# Nanobody replacements against a Pseudomonas HTH protein

The target is an HTH cro/C1-type domain-containing protein from Pseudomonas.

Target sequence: MKKKSTSKKHRPFNALREARNKLGLSQLELAIEFDVARTTIITAEKTSPRPWMTIACLGLGSLMFVDQGVKTLSGERFSSLRERLGLTPGSLGSKLGFAESTIMTWERTSPPAWAHPAMIGLTVLSLVG

Starting nanobody, numbered sequentially rather than by antibody convention: DVQLVESGGGLVQAGGSLGLSCAASGTSFSYILMGWYRQAPGKQREMVATSFGGGSTVYADSAKGRFTISRDNAKNTVYLQMNSLKPEDTAVYYCNYLVLDDDGLFYLYWGQGTQVTVSS

The two are predicted to dock like this:
Amino acid sequence: MKKKSTSKKHRPFNALREARNKLGLSQLELAIEFDVARTTIITAEKTSPRPWMTIACLGLGSLMFVDQGVKTLSGERFSSLRERLGLTPGSLGSKLGFAESTIMTWERTSPPAWAHPAMIGLTVLSLVG
Amino acid sequence: DVQLVESGGGLVQAGGSLGLSCAASGTSFSYILMGWYRQAPGKQREMVATSFGGGSTVYADSAKGRFTISRDNAKNTVYLQMNSLKPEDTAVYYCNYLVLDDDGLFYLYWGQGTQVTVSS
Repeated sequence: MKKKSTSKKHRPFNALREARNKLGLSQLELAIEFDVARTTIITAEKTSPRPWMTIACLGLGSLMFVDQGVKTLSGERFSSLRERLGLTPGSLGSKLGFAESTIMTWERTSPPAWAHPAMIGLTVLSLVG
Repeated sequence: DVQLVESGGGLVQAGGSLGLSCAASGTSFSYILMGWYRQAPGKQREMVATSFGGGSTVYADSAKGRFTISRDNAKNTVYLQMNSLKPEDTAVYYCNYLVLDDDGLFYLYWGQGTQVTVSS
């Protein structure tokens, strides 16, 4: 019995899927780079991405171009990068999709691994945007 | 420290062409972004063209179709070819580089500028 192959999947636009495809990464590979669960990526591509995700893809592309990996930032380095961008914890939170208190907690402890490419992405956007 | 040196500016008639270059000297870094900005008298500095890692480029609307940015990664040099120049292109042109160190910190460097003057 021959299976019909002709259902046309109509995917709504998803900025994370587009950014990931431009990087040439699978959902698993992107999840590994960001140090998040694969289901975090899958869910974001089925619904809508959080602001940090597409920003971090831009920064990840920059790292890949120079053949460098994602590095975990200390809270102090994360704070220093925010200050170089001229952002308060509140305004950085708005750009990444987090509360001010979350940013301040990361500065006292450490941010997620994806914050490294996200801060690079914000810097690139500040120059071109 | 990285030092950026622009060259290629000068005086040119409207409709003419100029090529600018910007070379980085000093310690070798990972270069994420190389770009060109300009500042005309009495105006704010504005982006003209930017070359990203991976070969992507962005142009200001005023530059599209007339200006071409390119880079030579082996020489850590960025170029701006400017064609069909107009008097309103008269400005000091600055290059900038966004660089990444081994610790994951990044830094923005600017050149001192080169004058481009387009006479009518």

All structures and binding outcomes here are computed predictions, not measurements.

## Gly54Ser + Leu108Val

Gly54Ser + Leu108Val ranks higher than the start and becomes the parent for subsequent rounds. In CDR2, Ser54 rests against target Phe65, which glycine only grazes. In CDR3, the shorter Val108 keeps leucine's hydrophobic contact with target Leu127, and binder Leu33 gains target Val124. Either replacement could account for the improvement.

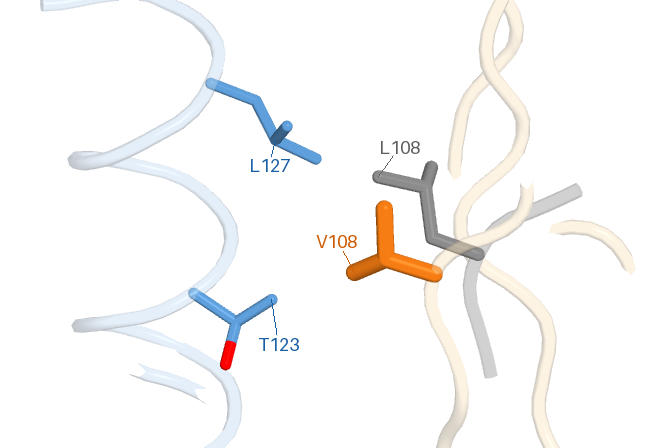
Leu108Val beside target Thr123 and Leu127, with the old side chain gray, the new orange and target residues blue. These views use one predicted model apiece and draw its polar contacts as dashes; the description keeps to bonds found in a majority of the models.

## Phe52Leu + Leu105Thr

Phe52Leu + Leu105Thr leaves predicted affinity about level, so the parent stays. Leu52 only brushes target Val124, where phenylalanine packs, while Thr105 still lies against target Arg77. A hydrogen bond from binder Ser30 to target Gln68 may offset the looser packing.

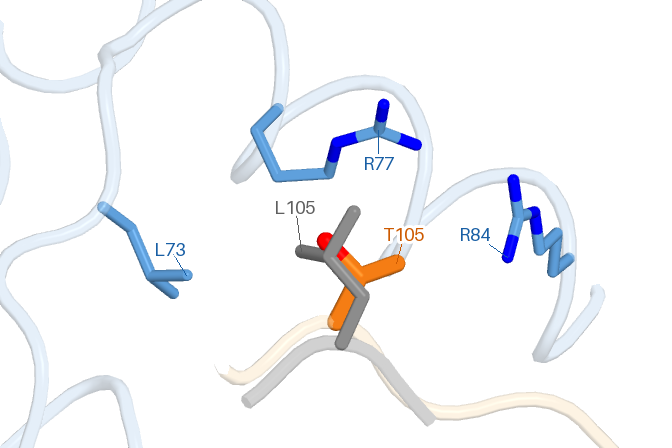
Leu105Thr beside target Leu73, Arg77 and Arg84.

## Gly53His + Tyr107Phe

With Gly53His + Tyr107Phe, the design ranks lower. Histidine packs against target Phe65 and Val66, where glycine has little contact, and either ring at 107 meets target Arg84. These contacts do not explain the decline.

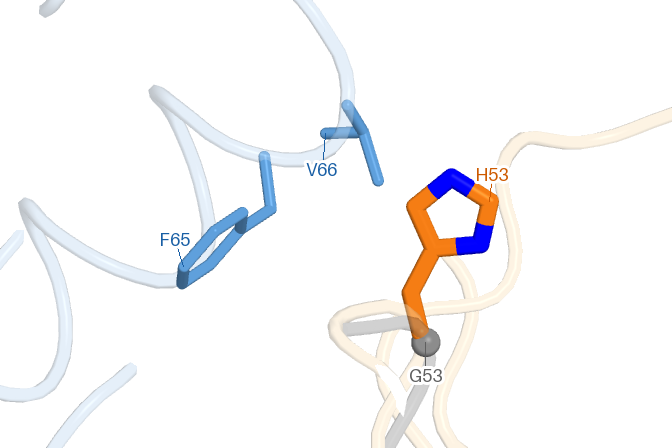
Gly53His beside target Phe65 and Val66.

## Asp103Glu + Phe106Leu

Predicted affinity is lower for Asp103Glu + Phe106Leu. The longer Glu103 gains a salt bridge to target Arg77. Leu106 keeps target Ile120 and Thr123 but loses the ring's contacts with Leu81 and Met119, a possible source of the decline.

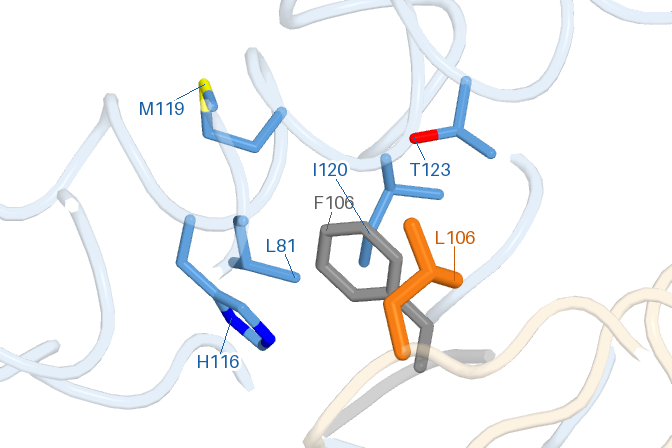
Phe106Leu among target Leu81, His116, Met119, Ile120 and Thr123.

## Asp102Tyr + Phe106Val

Asp102Tyr + Phe106Val ranks alongside the parent and is not kept. Position 102 remains peripheral, and binder Asp103 gains a salt bridge to target Arg77. Val106 loses target Leu81, Met119 and the backbone hydrogen bond to Arg84, so lost packing alone seems insufficient to explain the previous round.

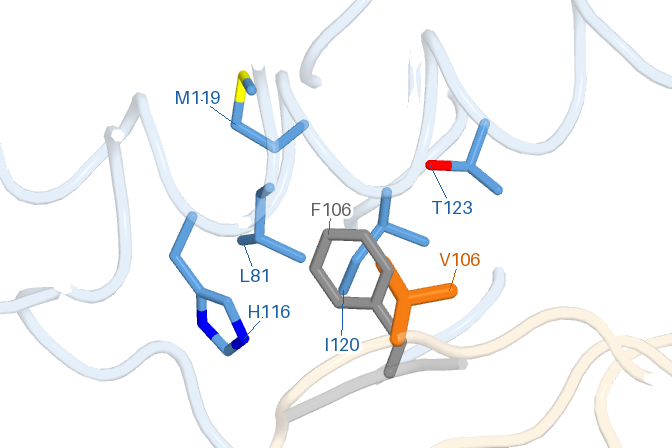
Phe106Val among target Leu81, His116, Met119, Ile120 and Thr123.

## Leu98Trp + Tyr107Gln

Leu98Trp + Tyr107Gln ranks far lower. Trp98 still meets target Thr123 and Leu127, but Gln107 scarcely reaches target Arg84, where tyrosine packs. Binder Leu33 and Tyr37 lose packing, and binder Asp101 loses its backbone hydrogen bond to target Gln68. The bulky indole may displace its neighbours, though losing tyrosine could also matter.

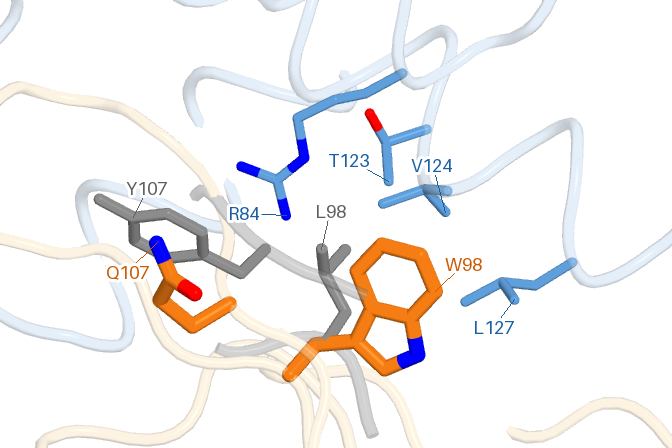
Leu98Trp + Tyr107Gln with target Arg84, Thr123, Val124 and Leu127.

## Leu33Gln + Leu98Ile

Leu33Gln + Leu98Ile lowers predicted affinity. Gln33 trades packing against target Val124 and Leu127 for a hydrogen bond to Ser62, and Ile98 only skims that hydrophobic patch. Framework contacts shift toward the target's terminal Gly129. The new contacts apparently cannot make up for those lost.

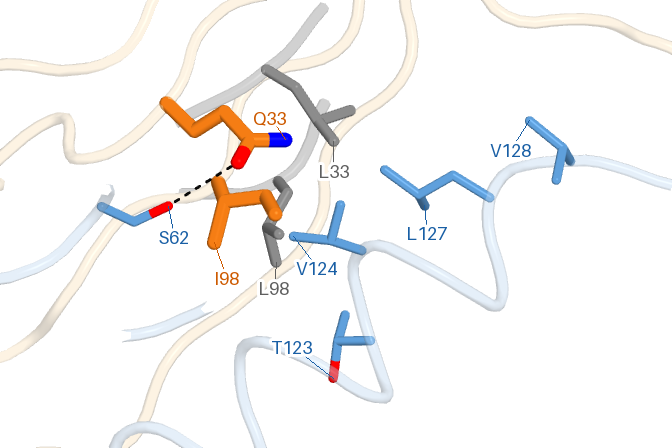
Leu33Gln + Leu98Ile with target Ser62, Thr123, Val124, Leu127 and Val128.

## Ser30Val + Leu98Ile

Predicted affinity is much lower with Ser30Val + Leu98Ile. Val30 touches target Val66 as serine does, while Ile98 keeps target Leu127 but loses Thr123. Binder Asp101 also loses its bond to target Gln68. Both Ile98 designs fall, suggesting that branching near the backbone fits poorly, although neither isolates it.

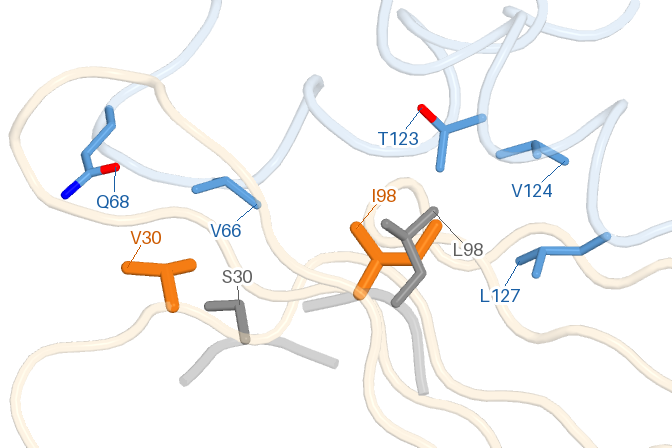
Ser30Val + Leu98Ile with target Val66, Gln68, Thr123, Val124 and Leu127.

## Tyr31Thr + Met34Ser

Tyr31Thr + Met34Ser has higher predicted affinity, and both replacements carry forward. Neither original residue contacts the target steadily; afterward, Thr31 merely grazes target Phe65 and Val66, and Ser34 remains unengaged. The contacts leave the gain unexplained, though an effect on CDR1 shape is possible.

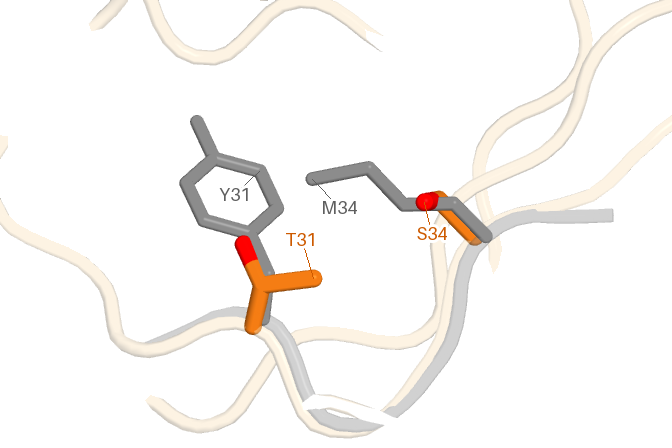
Tyr31Thr + Met34Ser, with no target residue near enough to draw.

## Ser30Lys + Asp103Glu

Ser30Lys + Asp103Glu roughly ties with the new parent, which stays. Lys30 adds hydrogen bonds to target Gln68 and the Val66 backbone, while either acid at 103 only brushes target Lys71. The added bonds may do little more than replace bonds to water.

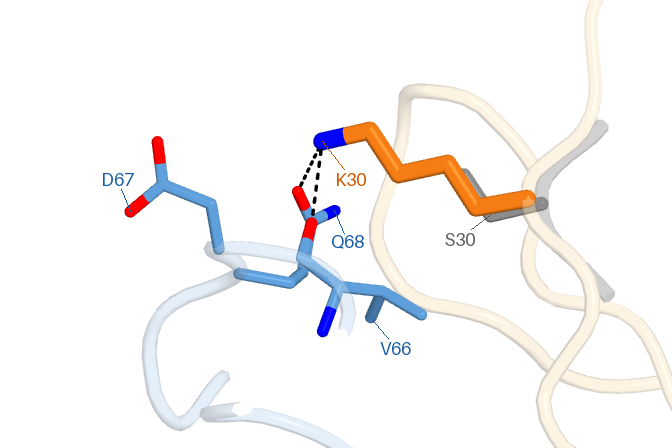
Ser30Lys beside target Val66, Asp67 and Gln68.

## Ile32Ala + Leu98Asn

Ile32Ala + Leu98Asn ranks far lower. In the parent, Ile32 sits against target Ser62, and Leu98 against target Thr123 and Leu127. The variant cannot be placed reliably on the target, so its contacts are unknown. Removing two large hydrophobic side chains plausibly undermines the interface.

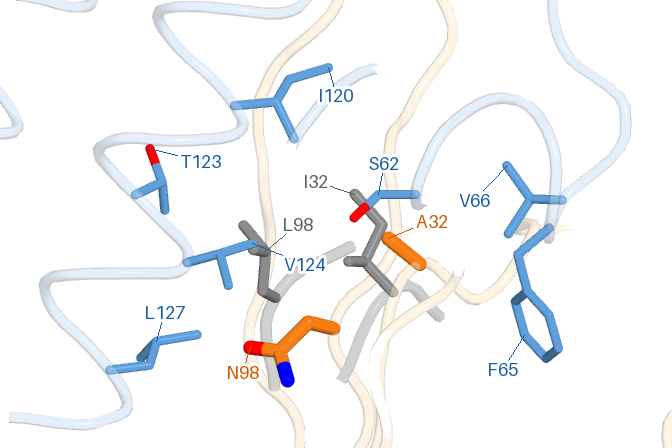
Ile32Ala + Leu98Asn with target residues including Ser62, Thr123, Val124 and Leu127.

## Val58Ile + Asp103Glu

Predicted affinity hardly moves with Val58Ile + Asp103Glu, and the parent remains. Position 58 has no stable target contact either way, and 103 stays marginal near target Lys71. Binder Leu98 gains target Val124 and binder Gly104 bonds to target Gln68, without evident benefit.

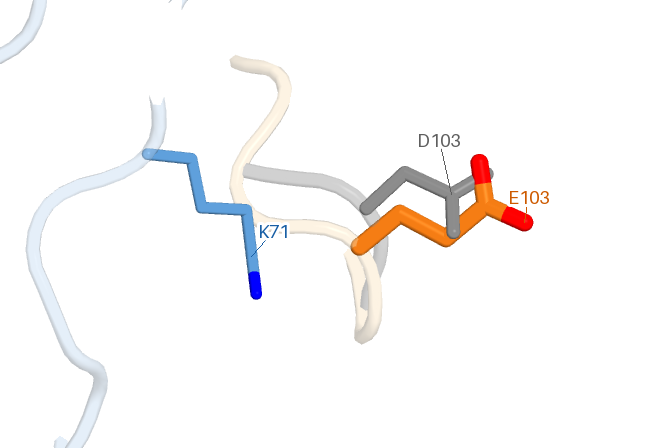
Asp103Glu beside target Lys71.

## Thr31Phe + Gly104Val

Thr31Phe + Gly104Val gives sharply lower predicted affinity. Phe31, like threonine, only skims target Phe65 and Val66. Val104 meets target Lys71 but lacks glycine's backbone hydrogen bond to target His116, and binder Asp101 loses target Gln68. A side chain at 104 may distort CDR3.

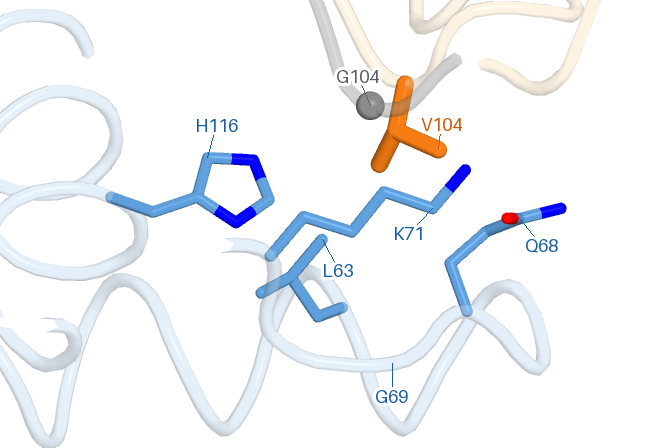
Gly104Val among target Leu63, Gln68, Gly69, Lys71 and His116.

## Ile32Tyr + Gly104Ser

The Ile32Tyr + Gly104Ser design ranks much lower. Tyr32 extends isoleucine's packing from target Ser62 to Phe65 and Val124, yet the backbone bonds from binder 104 to target His116 and from binder Asp101 to target Gln68 vanish again. This repetition suggests a need for glycine, although both rounds include another replacement.

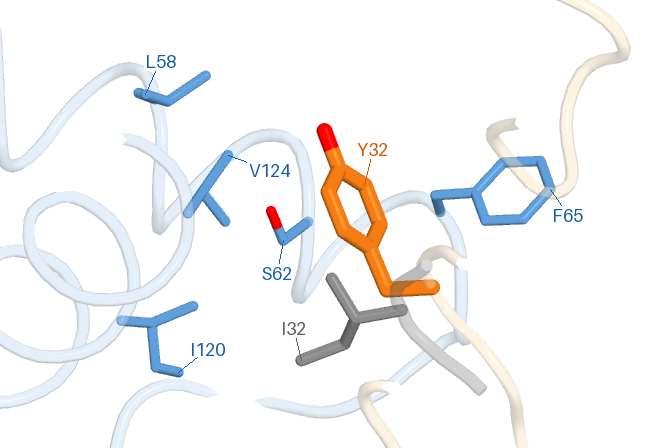
Ile32Tyr among target Leu58, Ser62, Phe65, Ile120 and Val124.

## Thr50Gly + Leu105Phe

Thr50Gly + Leu105Phe ranks about even with the parent and is set aside. Gly50 gives up target Val128, which binder Leu33 picks up. The larger Phe105 keeps target Arg77 and adds Leu73, so gains and losses may cancel.

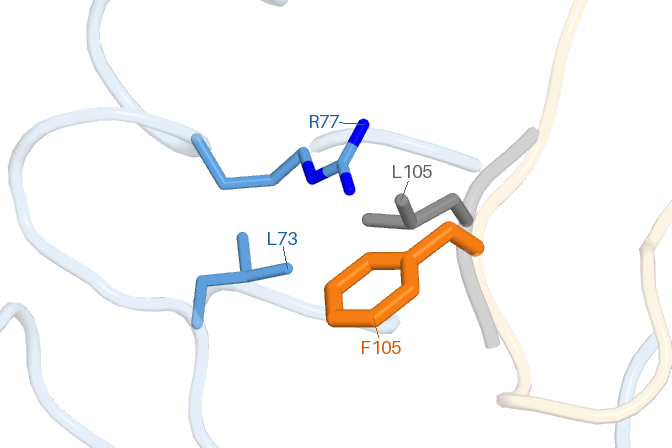
Leu105Phe beside target Leu73 and Arg77.

## Val58Ile + Phe106Pro

Val58Ile + Phe106Pro ranks higher and becomes the parent. Ile58 makes no lasting target contact. Pro106 loses target Met119 but retains Leu81, Ile120, Thr123 and the backbone bond to Arg84. Binder Leu98, Leu100 and Asp102 gain target Val124, Ile120 and Lys71 respectively, while some packing against target Leu127 and Phe65 lapses. Proline may stiffen CDR3 in a suitable shape, though a contribution from Ile58 is not excluded.

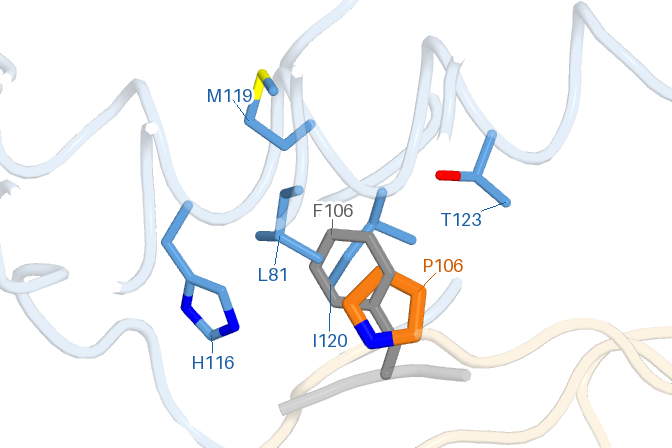
Phe106Pro among target Leu81, His116, Met119, Ile120 and Thr123.

## Ser54Asp + Asp103Glu

Ser54Asp + Asp103Glu leaves predicted affinity essentially unchanged and is not adopted. Either residue at 54 only grazes target Phe65. The parent's Asp103 now forms salt bridges with target Lys71 and Arg77; glutamate keeps only the latter, which appears tolerable.

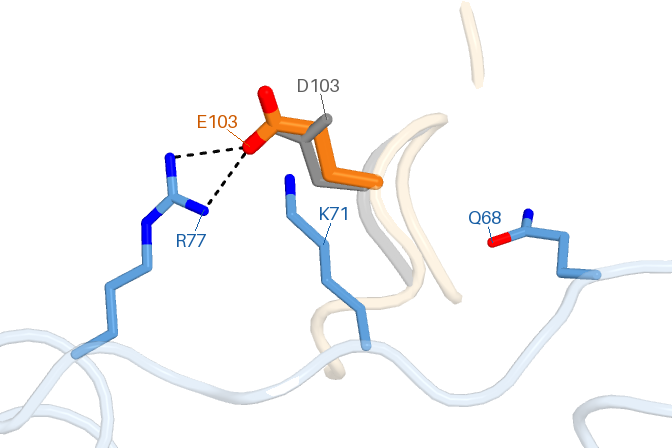
Asp103Glu beside target Gln68, Lys71 and Arg77.

## Ser30Arg + Asp103Glu

Ser30Arg + Asp103Glu ranks level with the parent, which is retained. Arg30 keeps serine's packing against target Val66 and adds a hydrogen bond to its backbone. Glu103 loses the salt bridge to target Lys71, and CDR3 loses backbone bonds to target Gln68 and Lys71. The contacts do not show why these changes balance.

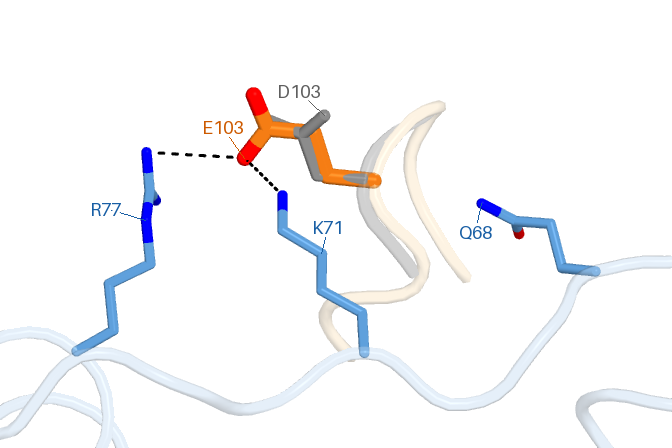
Asp103Glu near target Gln68, Lys71 and Arg77.

## The resulting design

The best design carries Tyr31Thr + Met34Ser + Gly54Ser + Val58Ile + Phe106Pro + Leu108Val. It ranks far higher than the start, with a confidently modelled interface.

Final sequence: DVQLVESGGGLVQAGGSLGLSCAASGTSFSTILSGWYRQAPGKQREMVATSFGSGSTIYADSAKGRFTISRDNAKNTVYLQMNSLKPEDTAVYYCNYLVLDDDGLPYVYWGQGTQVTVSS

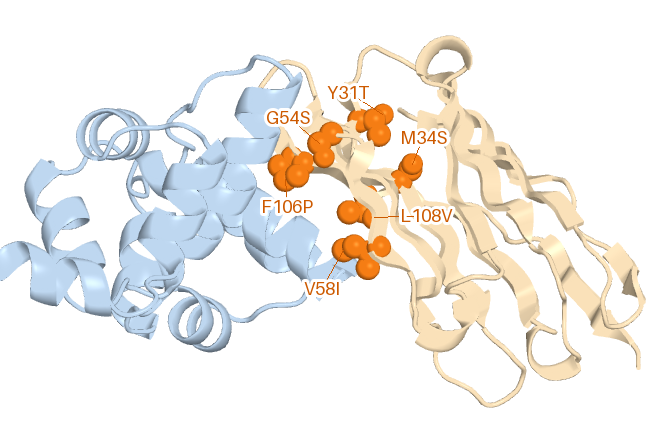
The final complex, with the target pale blue, the binder pale orange and replaced side chains as orange spheres.

The predictions favor hydrophobic coverage of the target helix bearing Ile120, Thr123, Val124, Leu127 and Val128, supplied by binder Leu33, Phe52, Leu98, Leu100, Pro106 and Val108. They also favor a CDR3 whose backbone bonds to target Gln68, Lys71, Arg84 and His116, with glycine at 104, proline at 106 and either acid at 103 facing target Arg77. Binder Ile32 and Tyr107 pack against target Ser62 and Arg84, and binder positions 52 and 105 appear more forgiving.

With the caution that every replacement comes paired with another, the predictions argue against replacing binder Leu98, putting a polar residue at 33 or adding a side chain at 104, even when the design gains contacts elsewhere.